# Minibinder variants against 3-oxoacyl-ACP reductase

The starting design was a 73-residue minibinder that lay with one of its strands paired along a strand of its target, 3-oxoacyl-ACP reductase from Pseudomonadota. All structures and binding outcomes described here were computed, not measured.

Target sequence: MGGLNILVNNPSGFGRSDDEDGWQVGIDVDLMALVRASWTAVPFIEKSGGGSIIHTSSISGLTSSLRTPPYGAVKAAVIQYTKTQALQLASKNIRVNCIAPGSIDFPGGTWDDAKKNNPKLYAGIQSSIPFGRLGRPEEVAKLAVFLASDAASWVTGETVAVDGGQML

Starting binder sequence: MSPVRVDPIRRAALVFGDRIVPVRAQFIELDDGLTLLEVDPLPVDPPDLDDYDPVMEQETDGIRPGIYVERER

Computed backbone of the complex, before any changes:
């Protein structure tokens, strides 16, 4: 493995409960791993002549997160950090952008479980999304690839919601 | 750009300063020769690097900053 061109930080979000442990895990694991992954990767991306960093936030970081306050707070911190890193790394030819997914349905995920075990909840979320369905993992991945590619060469410091209109 | 080689998701360690950060990592090679790394932290104690091989590392003495992947058995 020679050089590195693109880093995608996709933290699962282990800090969720509104208590000391949830906040500590959210900050120490979910947020700091993203920060440290960036610190670790930047020298290799720079040595390759530049590239891109993509952070994964959530629409919960763009609006309220009533059920999971530390998750929402950390995802919001990621959005702000994206802007700071974009500015810091521009001289190294590294763009930094963020994707903010909505409700995504994938095998073994929260909504896959809800489809089977709580179909009323699933139907409620589905009906709340203007596009009429939950998103697919490849729809999130395609935006990440687009933002990392030369097609987005003049885009840095931005956050793009991938939510089928869910947060509107 | 399109993936041309997608490695398995592996346990890995990110090393920077005196920190060792356990992650799940996946390397993807794209059709224009670019290398993509996707990471997701693991909420576990930092591993002993004896079972890990460097994939990318800076040339320094002592603990070398870089990306290490758990050795397959």
């Amino acid at each position: 493995m020679g050089g590195l061109n693109i880093l995608v930080n996709n933290p699962s979000g282990f800090g969720r409960s509104d208590d000391e442990d949830g906040w500590q895990v959210g900050i120490d694991v979910d947020l700091m791993a993203l920060v440290r992954a960036s610190w670790t990767a930047v020298p290799f991306i720079e040595k390759s002549g530049g590239g891109s960093i993509i952070h994964t936030s959530s629409i919960s970081g763009l609006t309220s997160s009533l059920r999971t306050p530390p998750y929402g707070a950390v995802k919001a911190a990621v959005i702000q950090y994206t802007k700071t890193q974009a500015l810091q790394l521009a001289s190294k030819n590294i763009r930094v952008n963020c994707i903010a997914p909505g409700s995504i349905d994938f095998p073994g995920g929260t909504w896959d479980d809800a489809k089977k075990n709580n179909p009323k909840l699933y139907a409620g979320i589905q009906s709340s999304i203007p596009f009429g369905r939950l998103g697919r993992p490849e729809e999130v991945a395609k935006l990440a690839v687009f933002l990392a590619s030369d097609a987005a060469s003049w885009v840095t410091g931005e956050t793009v919601a991938v939510d089928g209109g869910q947060m509107l | 750009m399109s993936p041309v080689r997608v490695d398995p998701i592996r346990r890995a360690a990110l090393v920077f300063g005196d920190r060792i950060v356990p992650v799940r990592a996946q390397f993807i090679e794209l059709d224009d020769g670019l290398t993509l790394l996707e990471v997701d932290p693991l909420p576990v104690d930092p591993p002993d690097l004896d079972d890990y091989d460097p994939v990318m590392e800076q040339e320094t003495d002592g603990i070398r900053p870089g990306i290490y992947v758990e050795r397959e058995r």

On the binder's fourth strand, T35, L37 and V39 made backbone hydrogen bonds with target N5, I6, V8 and N10. Beside them, binder L14, F16, R19 and V21 covered a target helix from A33 to T40, and binder M56 and Q58 met its far end around target F44. Mutations below always refer to the binder.

Variant 1. L37V+P43D shortened a leucine that rested against target L7 and put an acid in place of a loop proline touching target F14 and V29. Predicted binding was weaker than for the starting design, which remained the current lead. Binder V37 kept the strand pairing and touched target L4 and L7, and D43 kept the proline's neighbours, but binder D40 lost target P11 and binder P41 lost target V29. A poorer fit of valine, a charge beside nonpolar groups, or both may have been responsible.

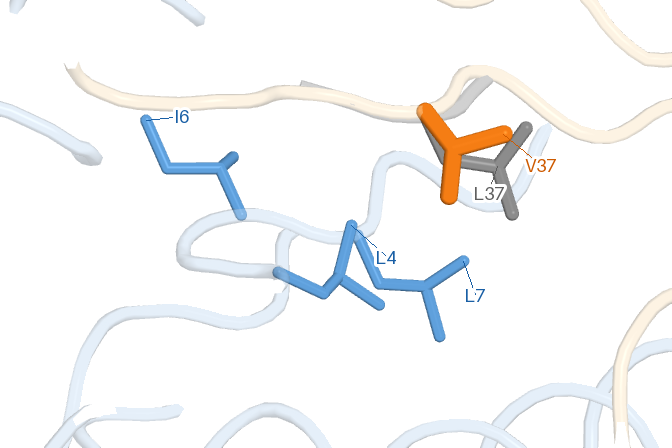
L37V with target L4, I6 and L7, showing the old side chain in gray, the new one in orange and target residues in blue. These views use one predicted model apiece and draw its polar contacts as dashes; the description keeps to bonds found in a majority of the models.

Variant 2. R19N+F27Y removed a positive charge that lay against the similarly charged target R36, and added a hydroxyl to a ring touching target M1. The modelled interaction got weaker, and the pair was dropped. Binder N19 still met target R36, and Y27 still met target M1. Relieving charge repulsion might have been expected to help, and the contacts did not explain the loss.

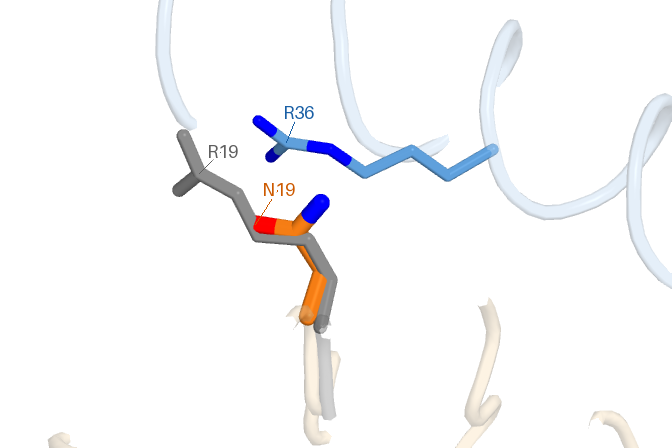
R19N beside target R36.

Variant 3. V39L+D40N altered the end of the pairing strand, where the valine touched target L7 and N9, and the aspartate lay along target N10 to S12 and hydrogen-bonded to S12. Predicted binding was about the same, so the current lead stood. Binder L39 kept its backbone bonds but lost target N9, while N40 traded the aspartate's contacts for a hydrogen bond to the backbone of target N10. The bonds to target S12 therefore seemed dispensable.

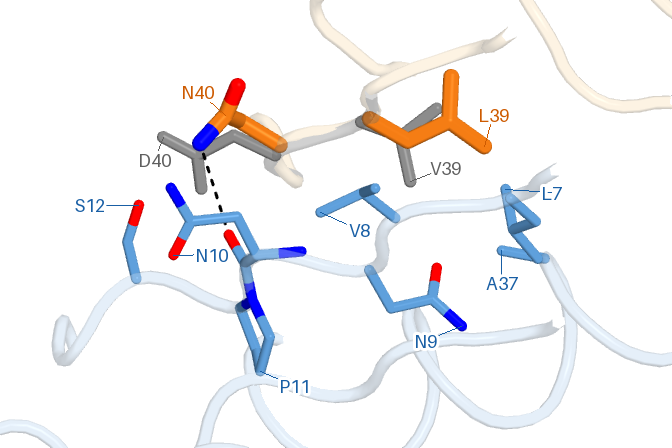
V39L+D40N with target L7 through S12 and A37.

Variant 4. L37W+M56F introduced aromatic rings in place of the leucine beside target L7 and a methionine touching target L4 and F44. By the model, this variant was far less likely to bind, and it was discarded. Binder W37 retained its backbone bonds but contacted target L4 instead of L7, while F56 kept the methionine's partners. Binder L14 and Q58 lost their respective contacts with target T40 and P43, suggesting that the extra bulk disturbed the fit against the helix.

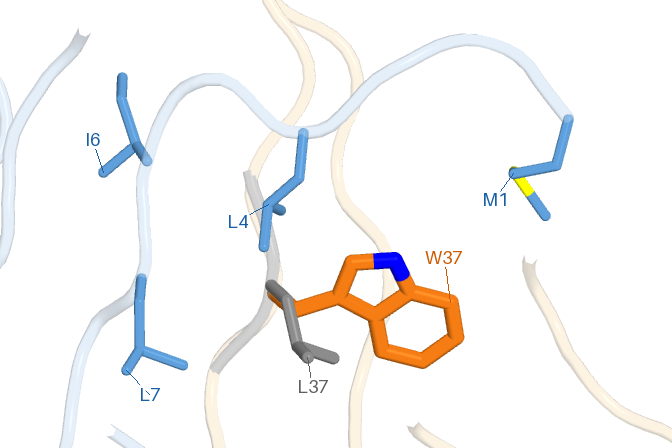
L37W among target M1, L4, I6 and L7.

Variant 5. F16Y+D40T added a hydroxyl to the ring lying against target W39 and T40, and replaced the aspartate bonded to target S12. Predicted binding was stronger, and this became the current lead. Binder Y16 touched only target W39, and binder T40 hydrogen-bonded to the backbone of target N10. The binder's sixth strand also joined the interface, with P65 against target P43 and F44, and I67 against target F44. This added nonpolar contact may have supplied the gain, although neither mutation could be credited alone.

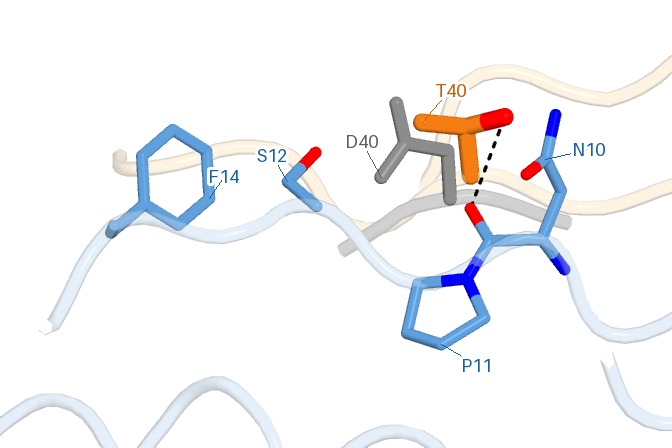
D40T near target N10, P11, S12 and F14.

Variant 6. P65L+I67F enlarged both sixth-strand residues that now touched target F44, the proline also meeting target P43. The modelled interaction was essentially unchanged, and neither mutation was kept. Binder L65 had the same partners as before, and F67 additionally reached target T40 and A41, while binder L14 exchanged target T40 for R36. The patch apparently had room for larger side chains without rewarding them.

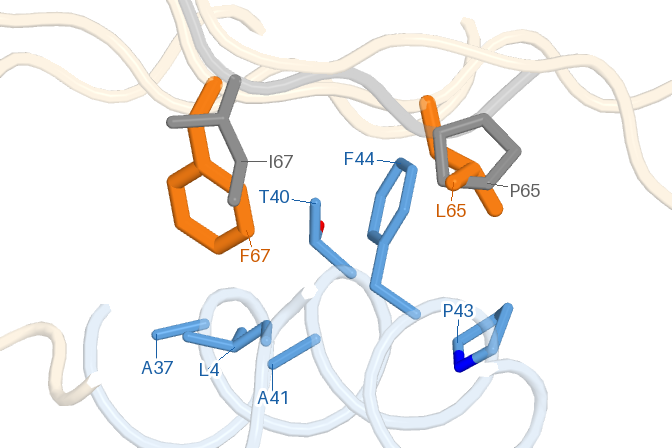
P65L+I67F with target L4, A37, T40, A41, P43 and F44.

Variant 7. L14Q+L37V put a polar amide where a leucine had touched target A37 and T40, and shortened the side chain next to target L7. The pair was predicted to diminish binding sharply and was set aside. Binder Q14 hydrogen-bonded to the backbone of target A33, and V37 maintained the strand pairing. However, binder R19 and V21 both lost target R36, and V21 also lost target A33. The new hydrogen bond probably could not compensate for disrupted packing along the helix, and the valine may have added to the cost.

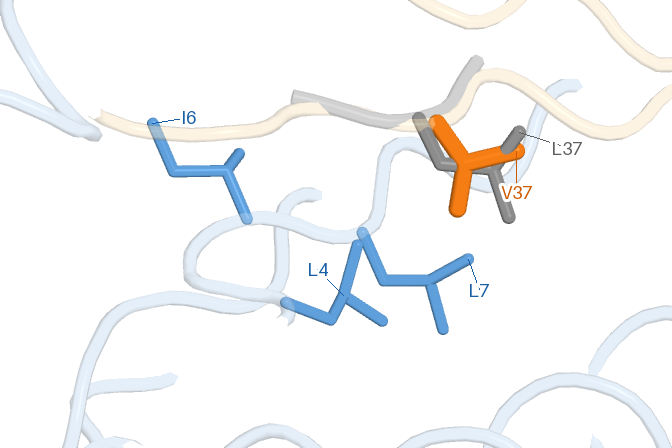
L37V alongside target L4, I6 and L7.

Variant 8. L30F+P65V changed a leucine that only grazed target I6 and the proline against target P43 and F44. The model made this variant more likely to bind, so both mutations joined F16Y+D40T in the current lead. Binder F30 rested on target V145, and V65 kept the proline's partners. Binder M1 shifted from target I6 to A148, binder L34 picked up target I6, and binder Q58 regained target P43. Fuller coverage around target V145 was a plausible cause, as was valine's greater suitability for a strand, but the two were not separated.

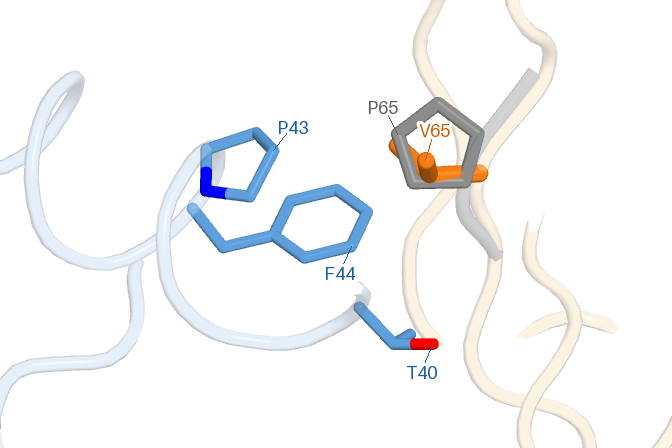
P65V near target T40, P43 and F44.

Variant 9. T35I+P43R replaced a threonine that touched target L4 while pairing with target N5 and I6, along with the loop proline beside target F14. Predicted binding held about level, leaving the current lead in place. Binder I35 kept the backbone bonds and added target M1 and G3, while R43 reached target V25 as well as F14. Binder T40 lost its bond to target N10. The added contacts may have been too peripheral to matter, or were offset by that loss.

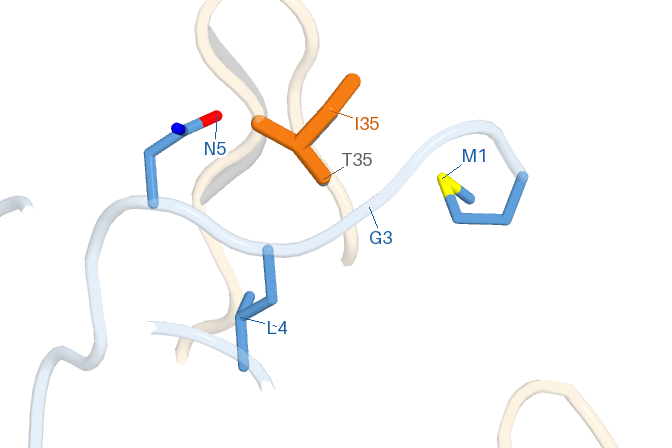
T35I with target M1, G3, L4 and N5.

Variant 10. V21I+V39K enlarged a valine touching target A33 and R36, and put lysine in place of the strand valine against target L7 and N9. The modelled interaction got much weaker, and the variant was dropped. Binder K39 lost the backbone pairing with target V8 and N10, instead lying by target N10 and P11 with a hydrogen bond to the N10 backbone. Binder I21 moved to target F14 and V29. Since leucine had been tolerated at binder position 39, a charge in this largely nonpolar site was a likely cause of the shift, though V21I may have contributed.

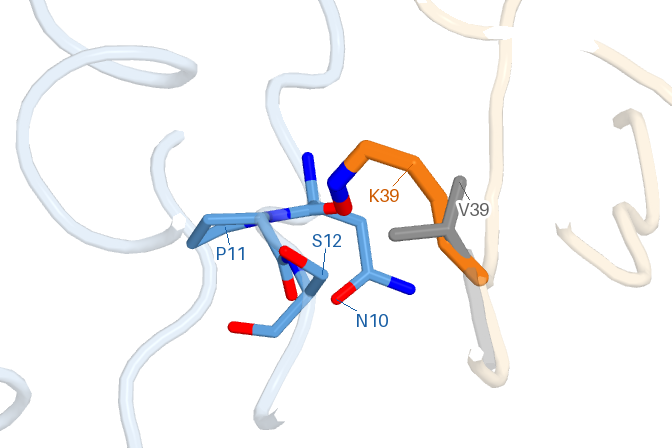
V39K near target N10, P11 and S12, with the old binder superimposed on the new pose.

Variant 11. V15Q+E57L changed two residues that made only glancing contact, the valine with target T40 and the glutamate with target F44. By the model, the variant was about as likely to bind as the current lead, and it was not adopted. Binder Q15 made a hydrogen bond to target T40 through its backbone, and L57 remained at the fringe of target F44. Neither side chain appeared to contribute much to the interface.

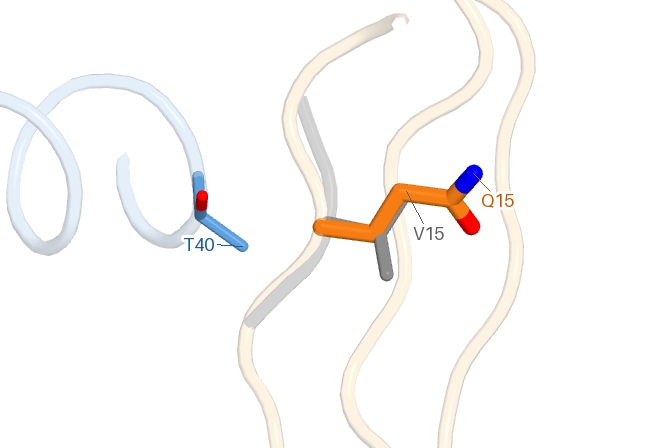
V15Q beside target T40.

Variant 12. E29R+L36D reversed the charge of a residue that brushed target M1 and placed an acid where leucine had covered target I6 and V8. Predicted binding was far weaker, and the current lead was retained. Binder R29 found no consistent partner, and D36 touched only target I6. Further along the strand, binder E38 and T40 lost their hydrogen bonds to target N10. The likelier cause was the aspartate, since a carboxylate is costly to strip of water against nonpolar side chains and is also poorly suited to strands.

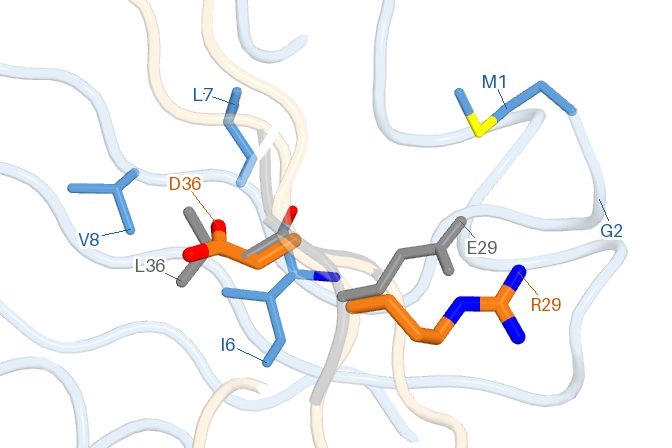
E29R+L36D with target M1, G2, I6, L7 and V8.

Variant 13. L37S+V55I substituted a small polar residue for the leucine that touched target L7 and paired with target I6 and V8, and enlarged a valine against target M1. These mutations were predicted to diminish binding greatly and were not carried forward. Binder S37 lost its backbone bonds and merely skimmed target V8, whereas I55 kept its partner. Binder M1 and F30 also came away from target V145. This suggested that a nonpolar side chain at binder position 37 helped hold the backbone in place for pairing.

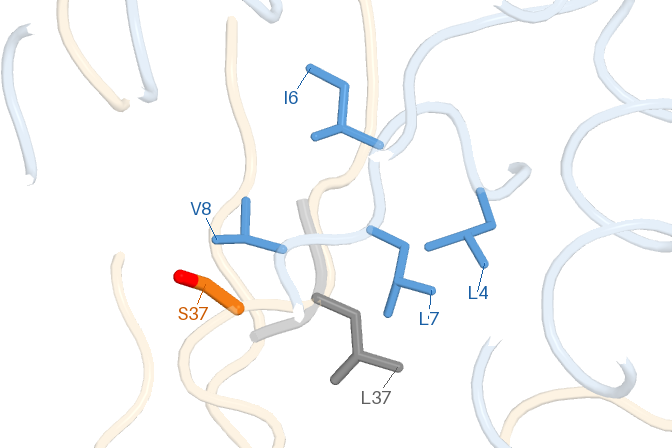
L37S among target L4, I6, L7 and V8.

Variant 14. L37F+E38H exchanged the leucine beside target L7 for an aromatic residue and replaced a glutamate that touched target V8 and hydrogen-bonded to target N10. The modelled interaction got weaker, so the current lead stayed. Binder H38 preserved the glutamate's interactions and added packing against target N10. Binder F37 kept its backbone bonds but, like tryptophan earlier, contacted target L4 instead of L7, and binder L34 lost target I6. The ring probably fitted less well than leucine, though an effect of the histidine could not be excluded.

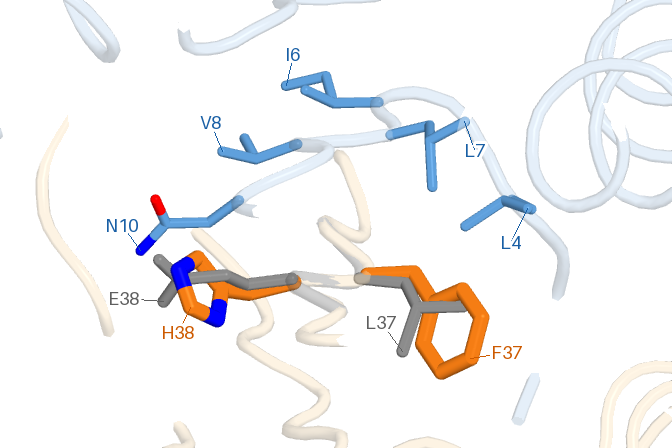
L37F+E38H with target L4, I6, L7, V8 and N10.

Variant 15. Y16H+T35I changed the tyrosine against target W39 and the strand threonine touching target L4. Predicted binding showed little change, and the pair was not kept. Binder H16 stayed on target W39, and I35 again added target M1 and G3 with its backbone bonds intact. A smaller ring seemed sufficient beside the tryptophan, and extra contact with the target's N-terminus again brought no evident benefit.

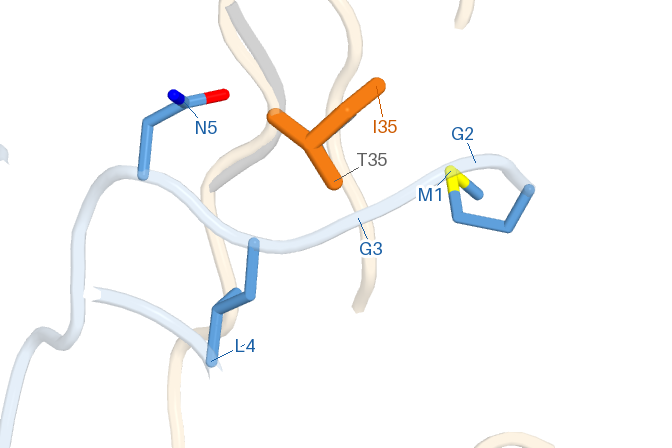
T35I alongside target M1 through N5.

The best design overall was variant 8, which carried F16Y+L30F+D40T+P65V. Its predicted binding was far stronger than that of the starting design, and its interface was modelled with confidence.

Final binder sequence: MSPVRVDPIRRAALVYGDRIVPVRAQFIEFDDGLTLLEVTPLPVDPPDLDDYDPVMEQETDGIRVGIYVERER

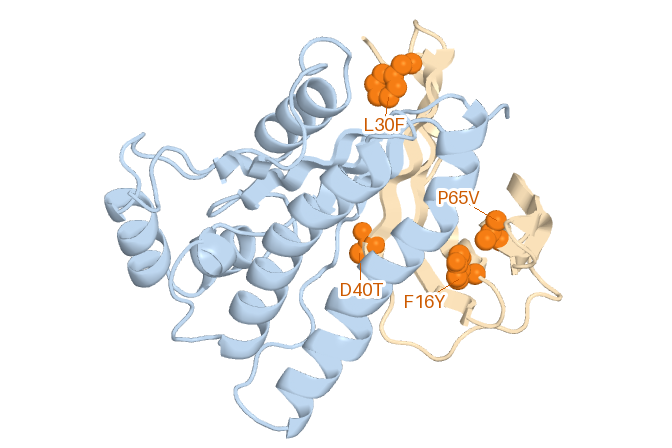
The whole final complex, with the target in pale blue, the binder in pale orange and the side chains that differ from the start as orange spheres.

Above all, the predictions favored a binder strand paired with target N5 to N10 and supported by aliphatic side chains: binder L36 over target I6 and V8, and binder L37 and V39 against target L7. Leucine was tolerated at binder position 39. Every variant that replaced binder L37, whether with a smaller, polar or aromatic residue, had weaker predicted binding, although each also carried a second mutation.

Around that strand, the model favored nonpolar cover for the target helix, with binder L14 and V21 between target A33 and T40, a ring at binder position 16 against target W39, and binder M56, V65 and I67 around target F44. Binder F30 against target V145 and a neutral threonine at binder position 40 each belonged to a pair predicted to boost binding, while extra contacts at the edges offered little. The predictions argued against charges at binder positions 36 and 39, polar residues at 14 and 37, and aromatic bulk at 37.